# Tuning a nanobody against a nucleotidyl transferase domain

The target is a polymerase nucleotidyl transferase domain-containing protein from the Terrabacteria group, and the sequence here may be just one domain of it.

Target sequence: MDPIVGDRLEEVAALCRAANIRRLDLFGSAALGTVDPETSDLDYVVDLGEYEPGVAMRYLRFAEALGTLFGRAVDLGTVPSIKDPTFKAEVDRTSRRIFGEQ

Starting nanobody: QVQLQESGGGLVQAGGSLRLSCAASEHGFVILGMGWFRQAPGKEREFVAAIEWSDGTTYYADSVKGRFTISRDNAKRTQYLQMSSLKPEDTAVYYCAAVLSDDPDNLGAFSPYWGQGTQVTVSS

Backbone model:
Amino acid sequence: MDPIVGDRLEEVAALCRAANIRRLDLFGSAALGTVDPETSDLDYVVDLGEYEPGVAMRYLRFAEALGTLFGRAVDLGTVPSIKDPTFKAEVDRTSRRIFGEQ
Amino acid sequence: QVQLQESGGGLVQAGGSLRLSCAASEHGFVILGMGWFRQAPGKEREFVAAIEWSDGTTYYADSVKGRFTISRDNAKRTQYLQMSSLKPEDTAVYYCAAVLSDDPDNLGAFSPYWGQGTQVTVSS
Repeated sequence: MDPIVGDRLEEVAALCRAANIRRLDLFGSAALGTVDPETSDLDYVVDLGEYEPGVAMRYLRFAEALGTLFGRAVDLGTVPSIKDPTFKAEVDRTSRRIFGEQ
Repeated sequence: QVQLQESGGGLVQAGGSLRLSCAASEHGFVILGMGWFRQAPGKEREFVAAIEWSDGTTYYADSVKGRFTISRDNAKRTQYLQMSSLKPEDTAVYYCAAVLSDDPDNLGAFSPYWGQGTQVTVSS
């Protein structure tokens, strides 16, 4: 795991608790420790739990908070929205749980 | 392909009004919510307003409460931001945001979508 994220895990956990996030995974270059400091986005997959009214606002505010924490663009997908088999394989190959239970 | 069609930005004098609109025209997607963020030069992007699509519940940043009103038109799949009593501090690029699901049987399968932004400039 790249130190850019690894050094901030407690801060990420605090954001997750504030937004009532069930699970958060990191994948791609940040999970592998290969982040380009100037160009790489930070790639996450989030589980917000069962759908409920207000989920769109929770998602948008959480994405904003993550981007502010890291001072760079974040890419935040949901598990059910991952449909492309090649992309899903990349997520499965590189993902690391950074918040929540299995 | 989802594309958000923003309109309504421009130059206006302090105290004036503008109305922004943004449509999520792709009918294969369920709208969960829409909103606006803005970014001024040298500042972080900040939340402005949002509307929950299912029940129309609205949310506003403190800096715009009482001056901005967000609304929606379900049939046109369009959100509107009525901006009144504009101040030079409101000058920014305004980005349409939408949270959409391509799976009507699993609304949890949603993703964010962003417009390209529209400039709002408020002169003193």

The site on the target includes a helical stretch from Val55 to Glu64, loop residues such as Tyr51, the strand residues Leu76 and Thr78, and a helical patch with Pro80, Ser81 and Lys83.

Every structure, gain, loss and tie described here is a computed estimate, not a measurement. Numbering runs sequentially along each chain, with no antibody scheme, and CDR1 to CDR3 are the nanobody's binding loops. Each step mutates the binder and is compared with the best design so far.

## Step 1: glycine 33 to tyrosine, glutamate 52 to serine

Gly33 in CDR1 grazes target Ala56, and Glu52 in CDR2 hydrogen-bonds to the backbone of target Gly54. Is predicted binding better or worse after these mutations?

Far worse, so the starting design stays. The model cannot place the binder reliably. Crowding by tyrosine or loss of the hydrogen bond could be responsible.

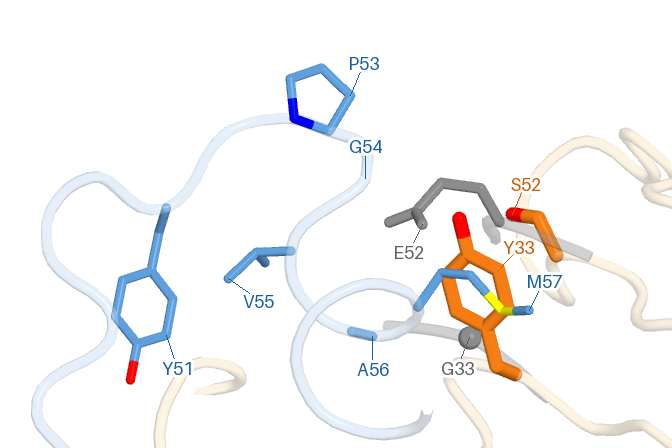
Glycine 33 to tyrosine and glutamate 52 to serine near target Gly54 and Ala56, with old side chains gray, new ones orange and target residues blue. Dashes in these pictures mark polar contacts in a single prediction; the text follows the consensus of the predictions, so the two can differ.

## Step 2: leucine 32 to lysine

Leu32 in CDR1 rests against target Tyr51. Is lysine here harmful or helpful?

Harmful, the prediction suggests, and it is dropped. Lysine leaves Tyr51 and only brushes target Ala56. Its charge may be unwelcome beside this largely nonpolar patch.

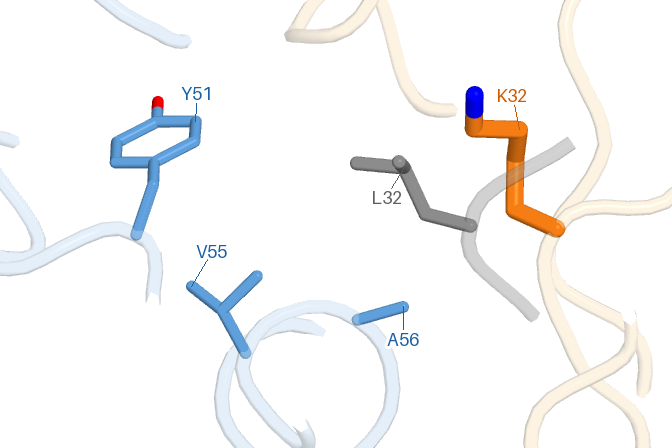
Leucine 32 to lysine, with target Tyr51, Val55 and Ala56.

## Step 3: leucine 32 to proline

Proline now replaces the same leucine beside target Tyr51. Does it reduce predicted affinity?

No, affinity seems steady, and leucine is retained. Proline also loses Tyr51, but contacts appear elsewhere, including a backbone hydrogen bond from binder Gly108 to that tyrosine. The leucine's contact therefore looks replaceable.

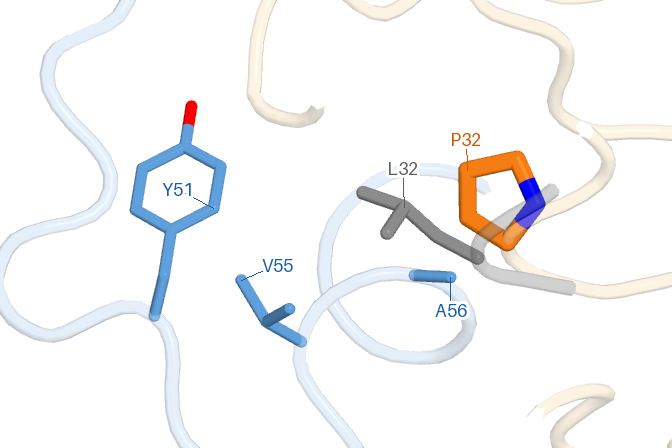
Leucine 32 to proline, with target Tyr51, Val55 and Ala56.

## Step 4: leucine 32 to tyrosine, valine 99 to glycine

Leu32 meets target Tyr51, while Val99 in CDR3 lies against target Ala56 and Leu60. Does this pair leave modelled binding better or worse?

Far worse, and both mutations are discarded. No dependable complex emerges. Glycine removes a greasy side chain and may loosen the loop, though the tyrosine could also contribute.

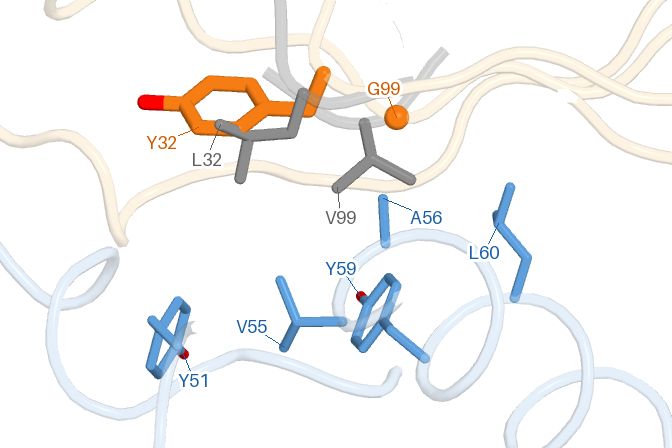
Leucine 32 to tyrosine and valine 99 to glycine, with target Tyr51, Ala56 and Leu60.

## Step 5: alanine 109 to aspartate

Ala109 in CDR3 sits against target Pro80. Is aspartate harmful or helpful?

Helpful, by the prediction, and this becomes the best design so far. Aspartate keeps the Pro80 contact. Binder Glu52 gains a hydrogen bond to the backbone of target Met57, while binder Gly108 loses one to target Thr78. A negative charge may suit the region around target Lys83, but it forms no salt bridge, and the contacts do not clearly explain the gain.

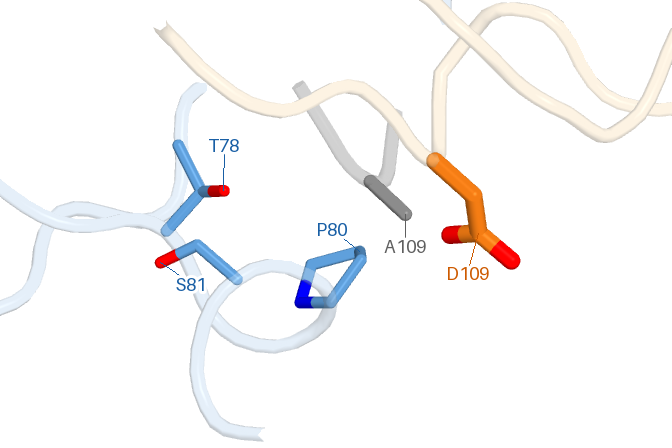
Alanine 109 to aspartate, with target Thr78, Pro80 and Ser81.

## Step 6: glycine 33 to leucine, phenylalanine 110 to methionine

Gly33 hardly reaches target Ala56. Phe110 in CDR3 nestles among target Leu48, Val55, Tyr59 and Thr78, with a backbone hydrogen bond to Thr78. Do these mutations reduce predicted affinity?

No, affinity seems to increase, and both carry forward. Leu33 covers target Ala56, Met57 and Leu60, while Met110 touches target Tyr51 and Tyr59 and bonds to Tyr59 through its backbone. Burying more of the greasy helix face is a plausible benefit, though this step cannot divide the credit.

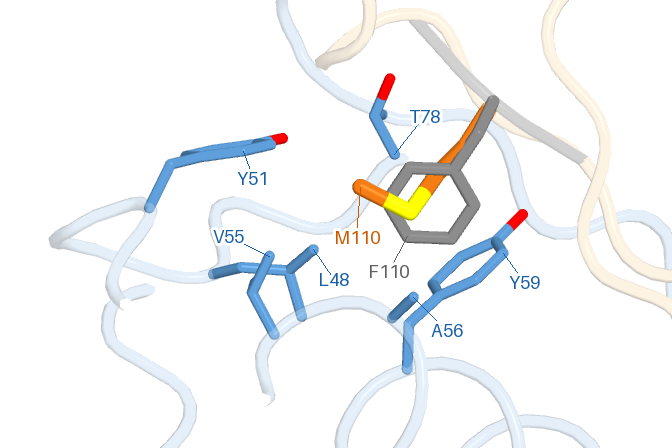
Phenylalanine 110 to methionine near target Tyr51, Tyr59 and Thr78, with the old binder laid onto the new pose.

## Step 7: aspartate 103 to glutamate, serine 111 to asparagine

In CDR3, Asp103 forms a salt bridge with target Lys83, and Ser111 skims target Tyr59. Is computed binding better or worse with this pair?

Worse, so neither is kept. Glutamate preserves the bridge, and asparagine still only skims Tyr59. The contacts offer no clear reason for the loss.

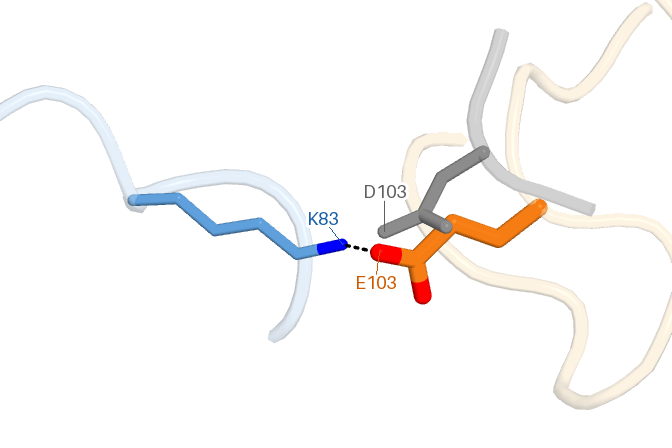
Aspartate 103 to glutamate, with target Lys83.

## Step 8: aspartate 102 to leucine, proline 112 to alanine

Asp102 also forms a salt bridge with target Lys83, and Pro112 leans on target Tyr59 and Ala63. Are these CDR3 mutations harmful or helpful?

Helpful, according to the model, and both join the best design so far. Leu102 has no lasting target contact. Ala112 stays against Tyr59 and adds a backbone hydrogen bond to it, while binder Met110 gains one to target Thr78. Unlike proline, alanine has a backbone NH to donate, which may outweigh the lost bridge, but neither mutation is tested alone.

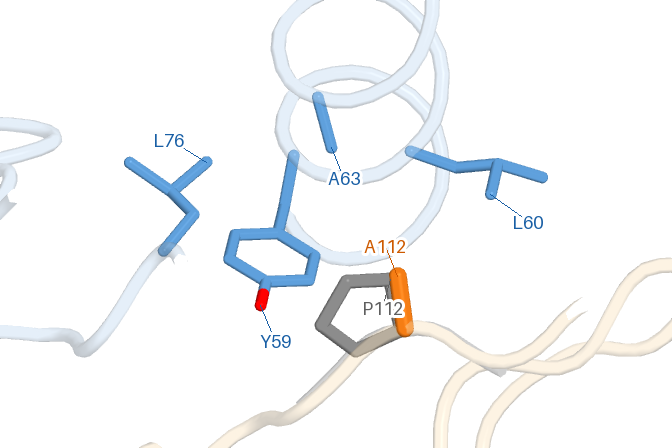
Proline 112 to alanine, with target Tyr59, Leu60, Ala63 and Leu76.

## Step 9: alanine 50 to glycine, serine 111 to phenylalanine

Ala50 in CDR2 touches target Met57, and Ser111 lies at the edge of target Tyr59. Does this pair reduce predicted affinity?

Yes, affinity seems to decrease, and the pair is dropped. Glycine nearly loses Met57, the new ring finds little to touch, and binder Met110 loses its hydrogen bond to target Thr78. Either the missing methyl group or the added bulk could be costly.

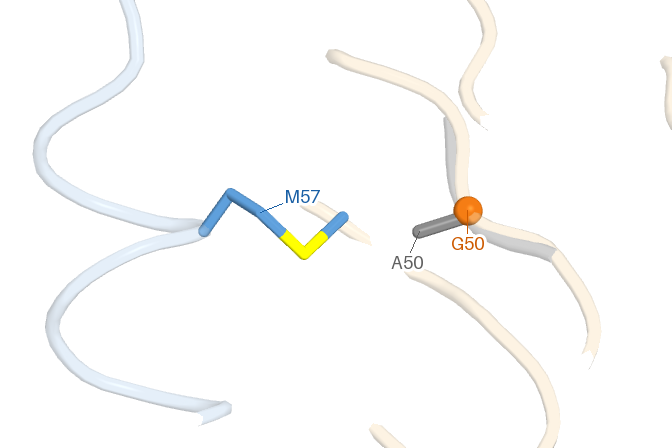
Alanine 50 to glycine, with target Met57.

## Step 10: methionine 110 to phenylalanine

Met110 now contacts target Tyr51, Val55, Ala56, Tyr59 and Thr78, with backbone hydrogen bonds to the last two. Does restoring phenylalanine make predicted binding better or worse?

Neither; it looks about equal, and methionine stays. The ring fits among target Leu48, Tyr51, Tyr59 and Thr78 without those bonds. This pocket seems to accept either large hydrophobic residue, which hints that Leu33 supplies the gain in step 6.

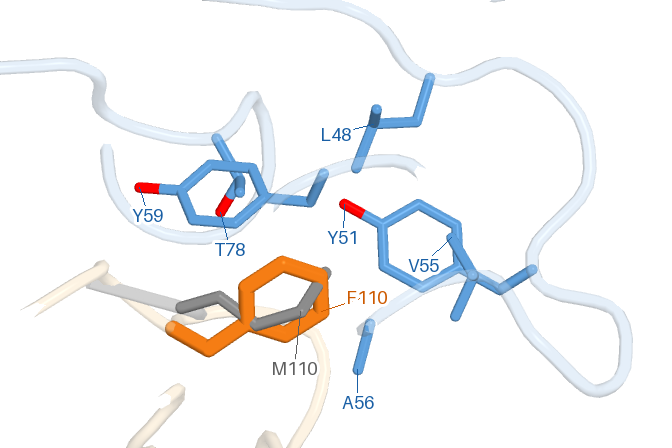
Methionine 110 to phenylalanine, with target Leu48, Tyr51, Tyr59 and Thr78.

## Step 11: leucine 33 to tryptophan, aspartate 109 to asparagine

Leu33 covers target Ala56, Met57 and Leu60, and Asp109 now rests on target Ser81. Are these mutations harmful or helpful?

Very harmful, the model suggests, and neither is kept. Tryptophan reaches the same residues, and asparagine adds target Pro80. However, binder Arg45, Ala50 and Ala97 lose their contacts with the target helix. The large ring may prop the surfaces apart, and the missing charge may also matter.

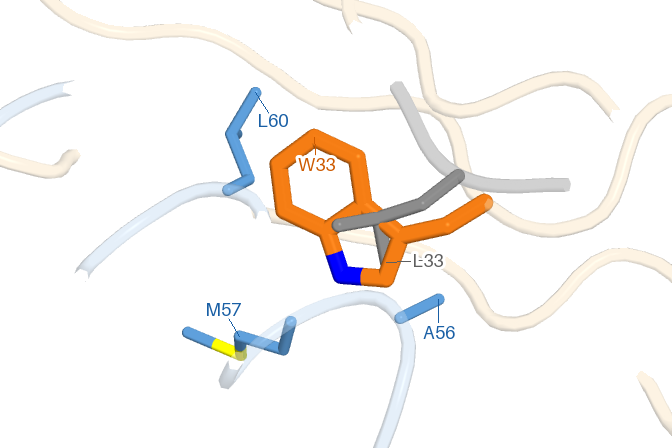
Leucine 33 to tryptophan, with target Ala56, Met57 and Leu60.

## Step 12: valine 99 to isoleucine, aspartate 109 to tryptophan

Val99 now presses on target Tyr59 and Leu60, and Asp109 on target Ser81. Does this pair reduce predicted affinity?

Yes, affinity seems to fall sharply, so both are discarded. Isoleucine keeps valine's partners, and tryptophan spreads over target Pro80, Ser81 and Lys83, hydrogen-bonding to the Pro80 backbone. Yet binder Phe37 and Phe47 lose target Arg61, and binder Ala97 loses Leu60. Added bulk may shift the binder's seating on the helix.

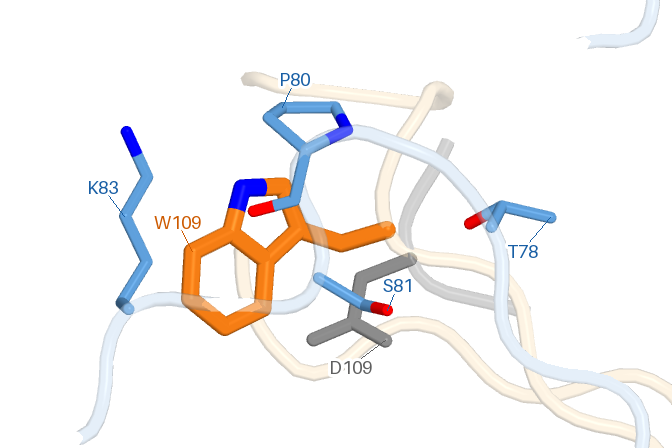
Aspartate 109 to tryptophan, with target Thr78, Pro80, Ser81 and Lys83.

## Step 13: glycine 108 to tyrosine, serine 111 to aspartate

Gly108 in CDR3 makes backbone hydrogen bonds to target Tyr51 and Thr78, while Ser111 grazes target Tyr59. Is modelled binding better or worse afterward?

Worse, and the pair is set aside. The new tyrosine bonds to both of glycine's partners and lies against Tyr51, while aspartate makes only glancing contact. The contacts do not explain the decline, though the loop may need glycine's flexibility.

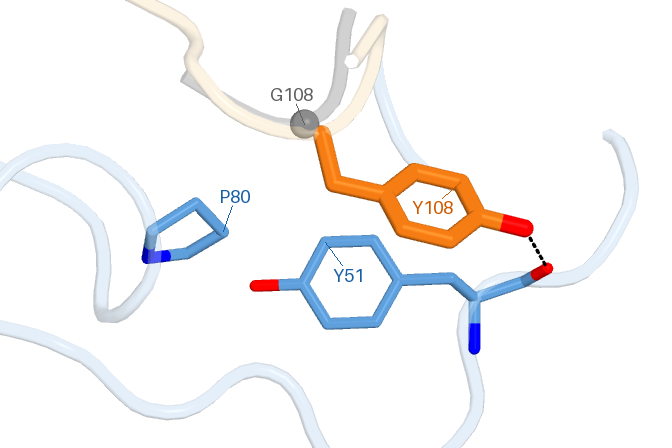
Glycine 108 to tyrosine, with target Tyr51 and Pro80.

## Step 14: aspartate 103 to asparagine, serine 111 to glycine

Asp103 pairs with target Lys83, and Ser111 just reaches target Tyr59. Are these mutations harmful or helpful?

Neither, as far as the prediction shows, so the best design so far stands. The salt bridge disappears, and glycine remains marginal. The bridge seems dispensable, perhaps because water competes for it, unless glycine offsets its loss.

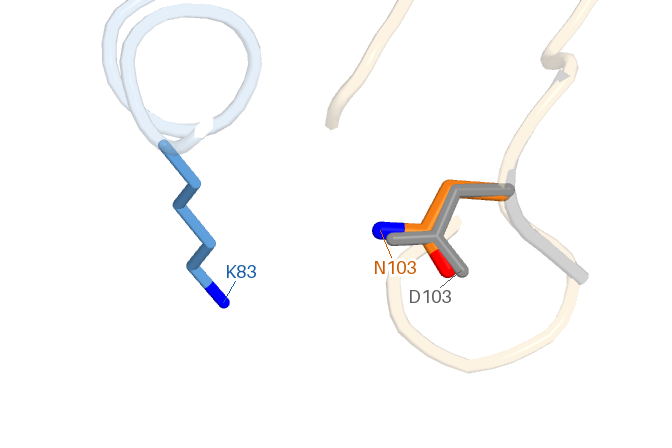
Aspartate 103 to asparagine, with target Lys83.

## Step 15: leucine 33 to tyrosine, valine 99 to tryptophan

Leu33 contacts target Ala56, Met57 and Leu60, and Val99 contacts target Tyr59 and Leu60. Do two aromatic replacements reduce predicted affinity?

Yes, it seems to drop steeply, and they are rejected. The model finds no trustworthy binding arrangement. Two large rings probably overcrowd the same stretch of helix.

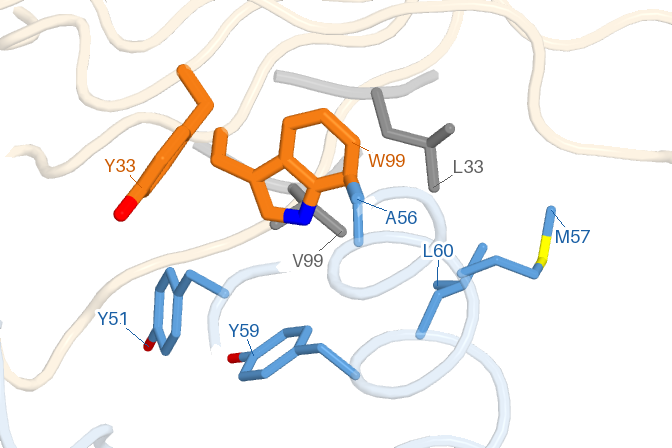
Leucine 33 to tyrosine and valine 99 to tryptophan, with target Ala56, Met57, Tyr59 and Leu60.

## Step 16: valine 99 to leucine, aspartate 103 to glycine

Val99 sits on target Tyr59 and Leu60, and Asp103 bridges to target Lys83. Does this pair leave computed binding better or worse?

Far worse, and neither carries forward. Leucine trades Leu60 for target Ala56, glycine loses the bridge, and binder Met110 loses its hydrogen bond to target Thr78. Since step 14 tolerates losing the bridge, leucine's shape is the likelier problem, though glycine may also slacken the loop.

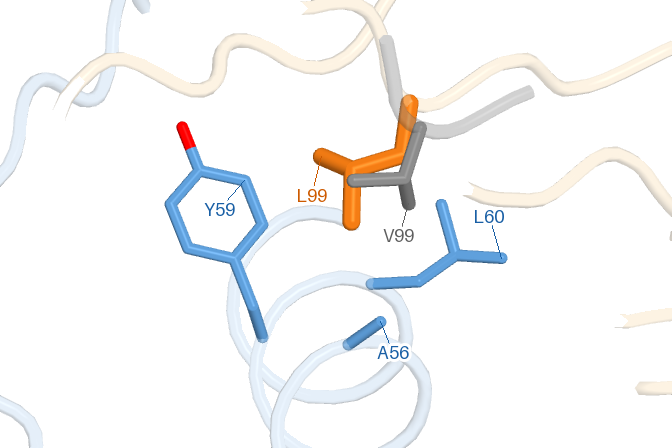
Valine 99 to leucine, with target Ala56, Tyr59 and Leu60.

## Step 17: asparagine 106 to arginine, alanine 112 to methionine

Asn106 in CDR3 brushes target Pro80 and Lys83, while Ala112 touches and hydrogen-bonds to target Tyr59. Are these mutations harmful or helpful?

Harmful, in the model, so both are dropped. Arginine finds no stable partner. Methionine extends to target Leu60, Ala63 and Glu64 but loses the hydrogen bond, and binder Phe37, Ala97 and Trp114 each lose a contact. The longer side chain may displace its neighbors.

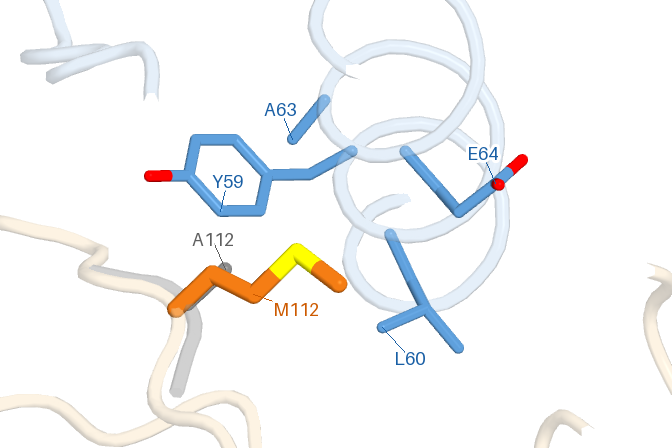
Alanine 112 to methionine, with target Tyr59, Leu60, Ala63 and Glu64.

## Step 18: leucine 33 to phenylalanine, asparagine 106 to lysine

Leu33 lies over target Ala56, Met57 and Leu60, and Asn106 is at the fringe of target Pro80 and Lys83. Does this pair reduce predicted affinity?

Yes, affinity seems to decrease greatly, and neither is retained. Phenylalanine keeps leucine's partners, but binder Ala50 loses Met57, and binder Gly108 and Met110 each lose a hydrogen bond. The new lysine sits close to the positive Lys83. Crowding and repulsion may both contribute.

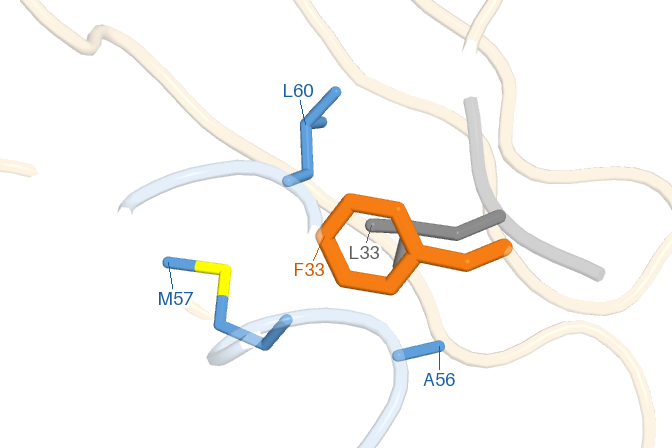
Leucine 33 to phenylalanine, with target Ala56, Met57 and Leu60.

## Step 19: leucine 32 to phenylalanine, asparagine 106 to aspartate

Leu32 now only grazes target Ala56, and Asn106 lightly meets target Pro80 and Lys83. Is predicted binding better or worse with these mutations?

Worse, so they are not kept. Aspartate forms a salt bridge with Lys83, phenylalanine remains peripheral, and binder Met110 loses its side-chain contact with target Thr78. The cause is unclear, but a new bridge evidently does not guarantee a gain.

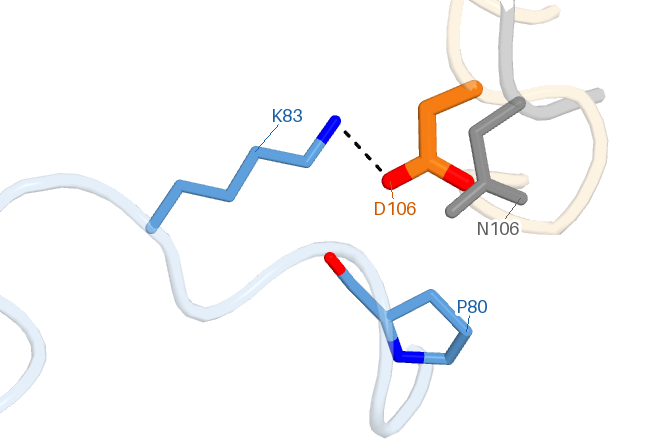
Asparagine 106 to aspartate, with target Pro80 and Lys83.

## The final design

The best design overall comes from step 8 and is predicted to bind far better than the start, with a confidently modelled interface. It carries Leu33, Leu102, Asp109, Met110 and Ala112.

Final nanobody: QVQLQESGGGLVQAGGSLRLSCAASEHGFVILLMGWFRQAPGKEREFVAAIEWSDGTTYYADSVKGRFTISRDNAKRTQYLQMSSLKPEDTAVYYCAAVLSLDPDNLGDMSAYWGQGTQVTVSS

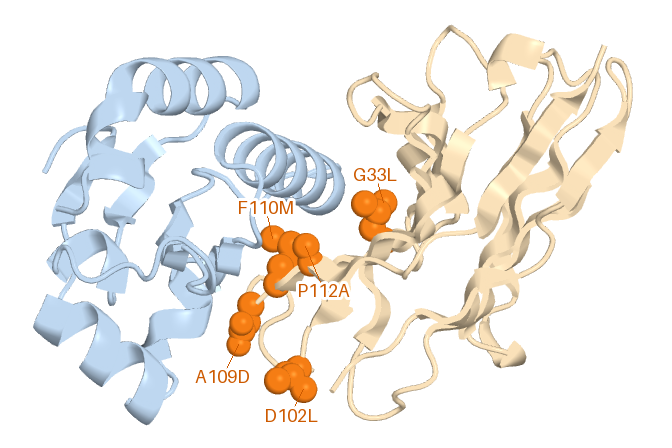
The whole final complex, with the target pale blue, the binder pale orange and side chains that differ from the start as orange spheres.

## What this target wants

The predictions favor a close hydrophobic fit over the target helix from Ala56 to Glu64. On the binder, that means leucine at 33, compact valine at 99, and alanines at 50 and 97, supported by framework residues Phe37, Arg45, Phe47 and Trp114. The binder's own Tyr59 helps cover target Met57.

Along CDR3, they favor methionine or phenylalanine at 110, lodged among target Tyr51, Tyr59 and Thr78. Binder Gly108 and Ala112 supply backbone hydrogen bonds to these same residues. Aspartate at 109, beside target Ser81, is the only mutation predicted to help when tested alone. Salt bridges to target Lys83 appear secondary.

The predictions argue against lysine at binder position 32, aromatic rings at 33, replacing Val99, charged residues at 106, removing the charge at 109, and enlarging 108, 111 or 112. Most of these warnings come from paired mutations, so individual blame is uncertain. Across the steps, extra contacts from one large side chain often come at the expense of its neighbors' fit.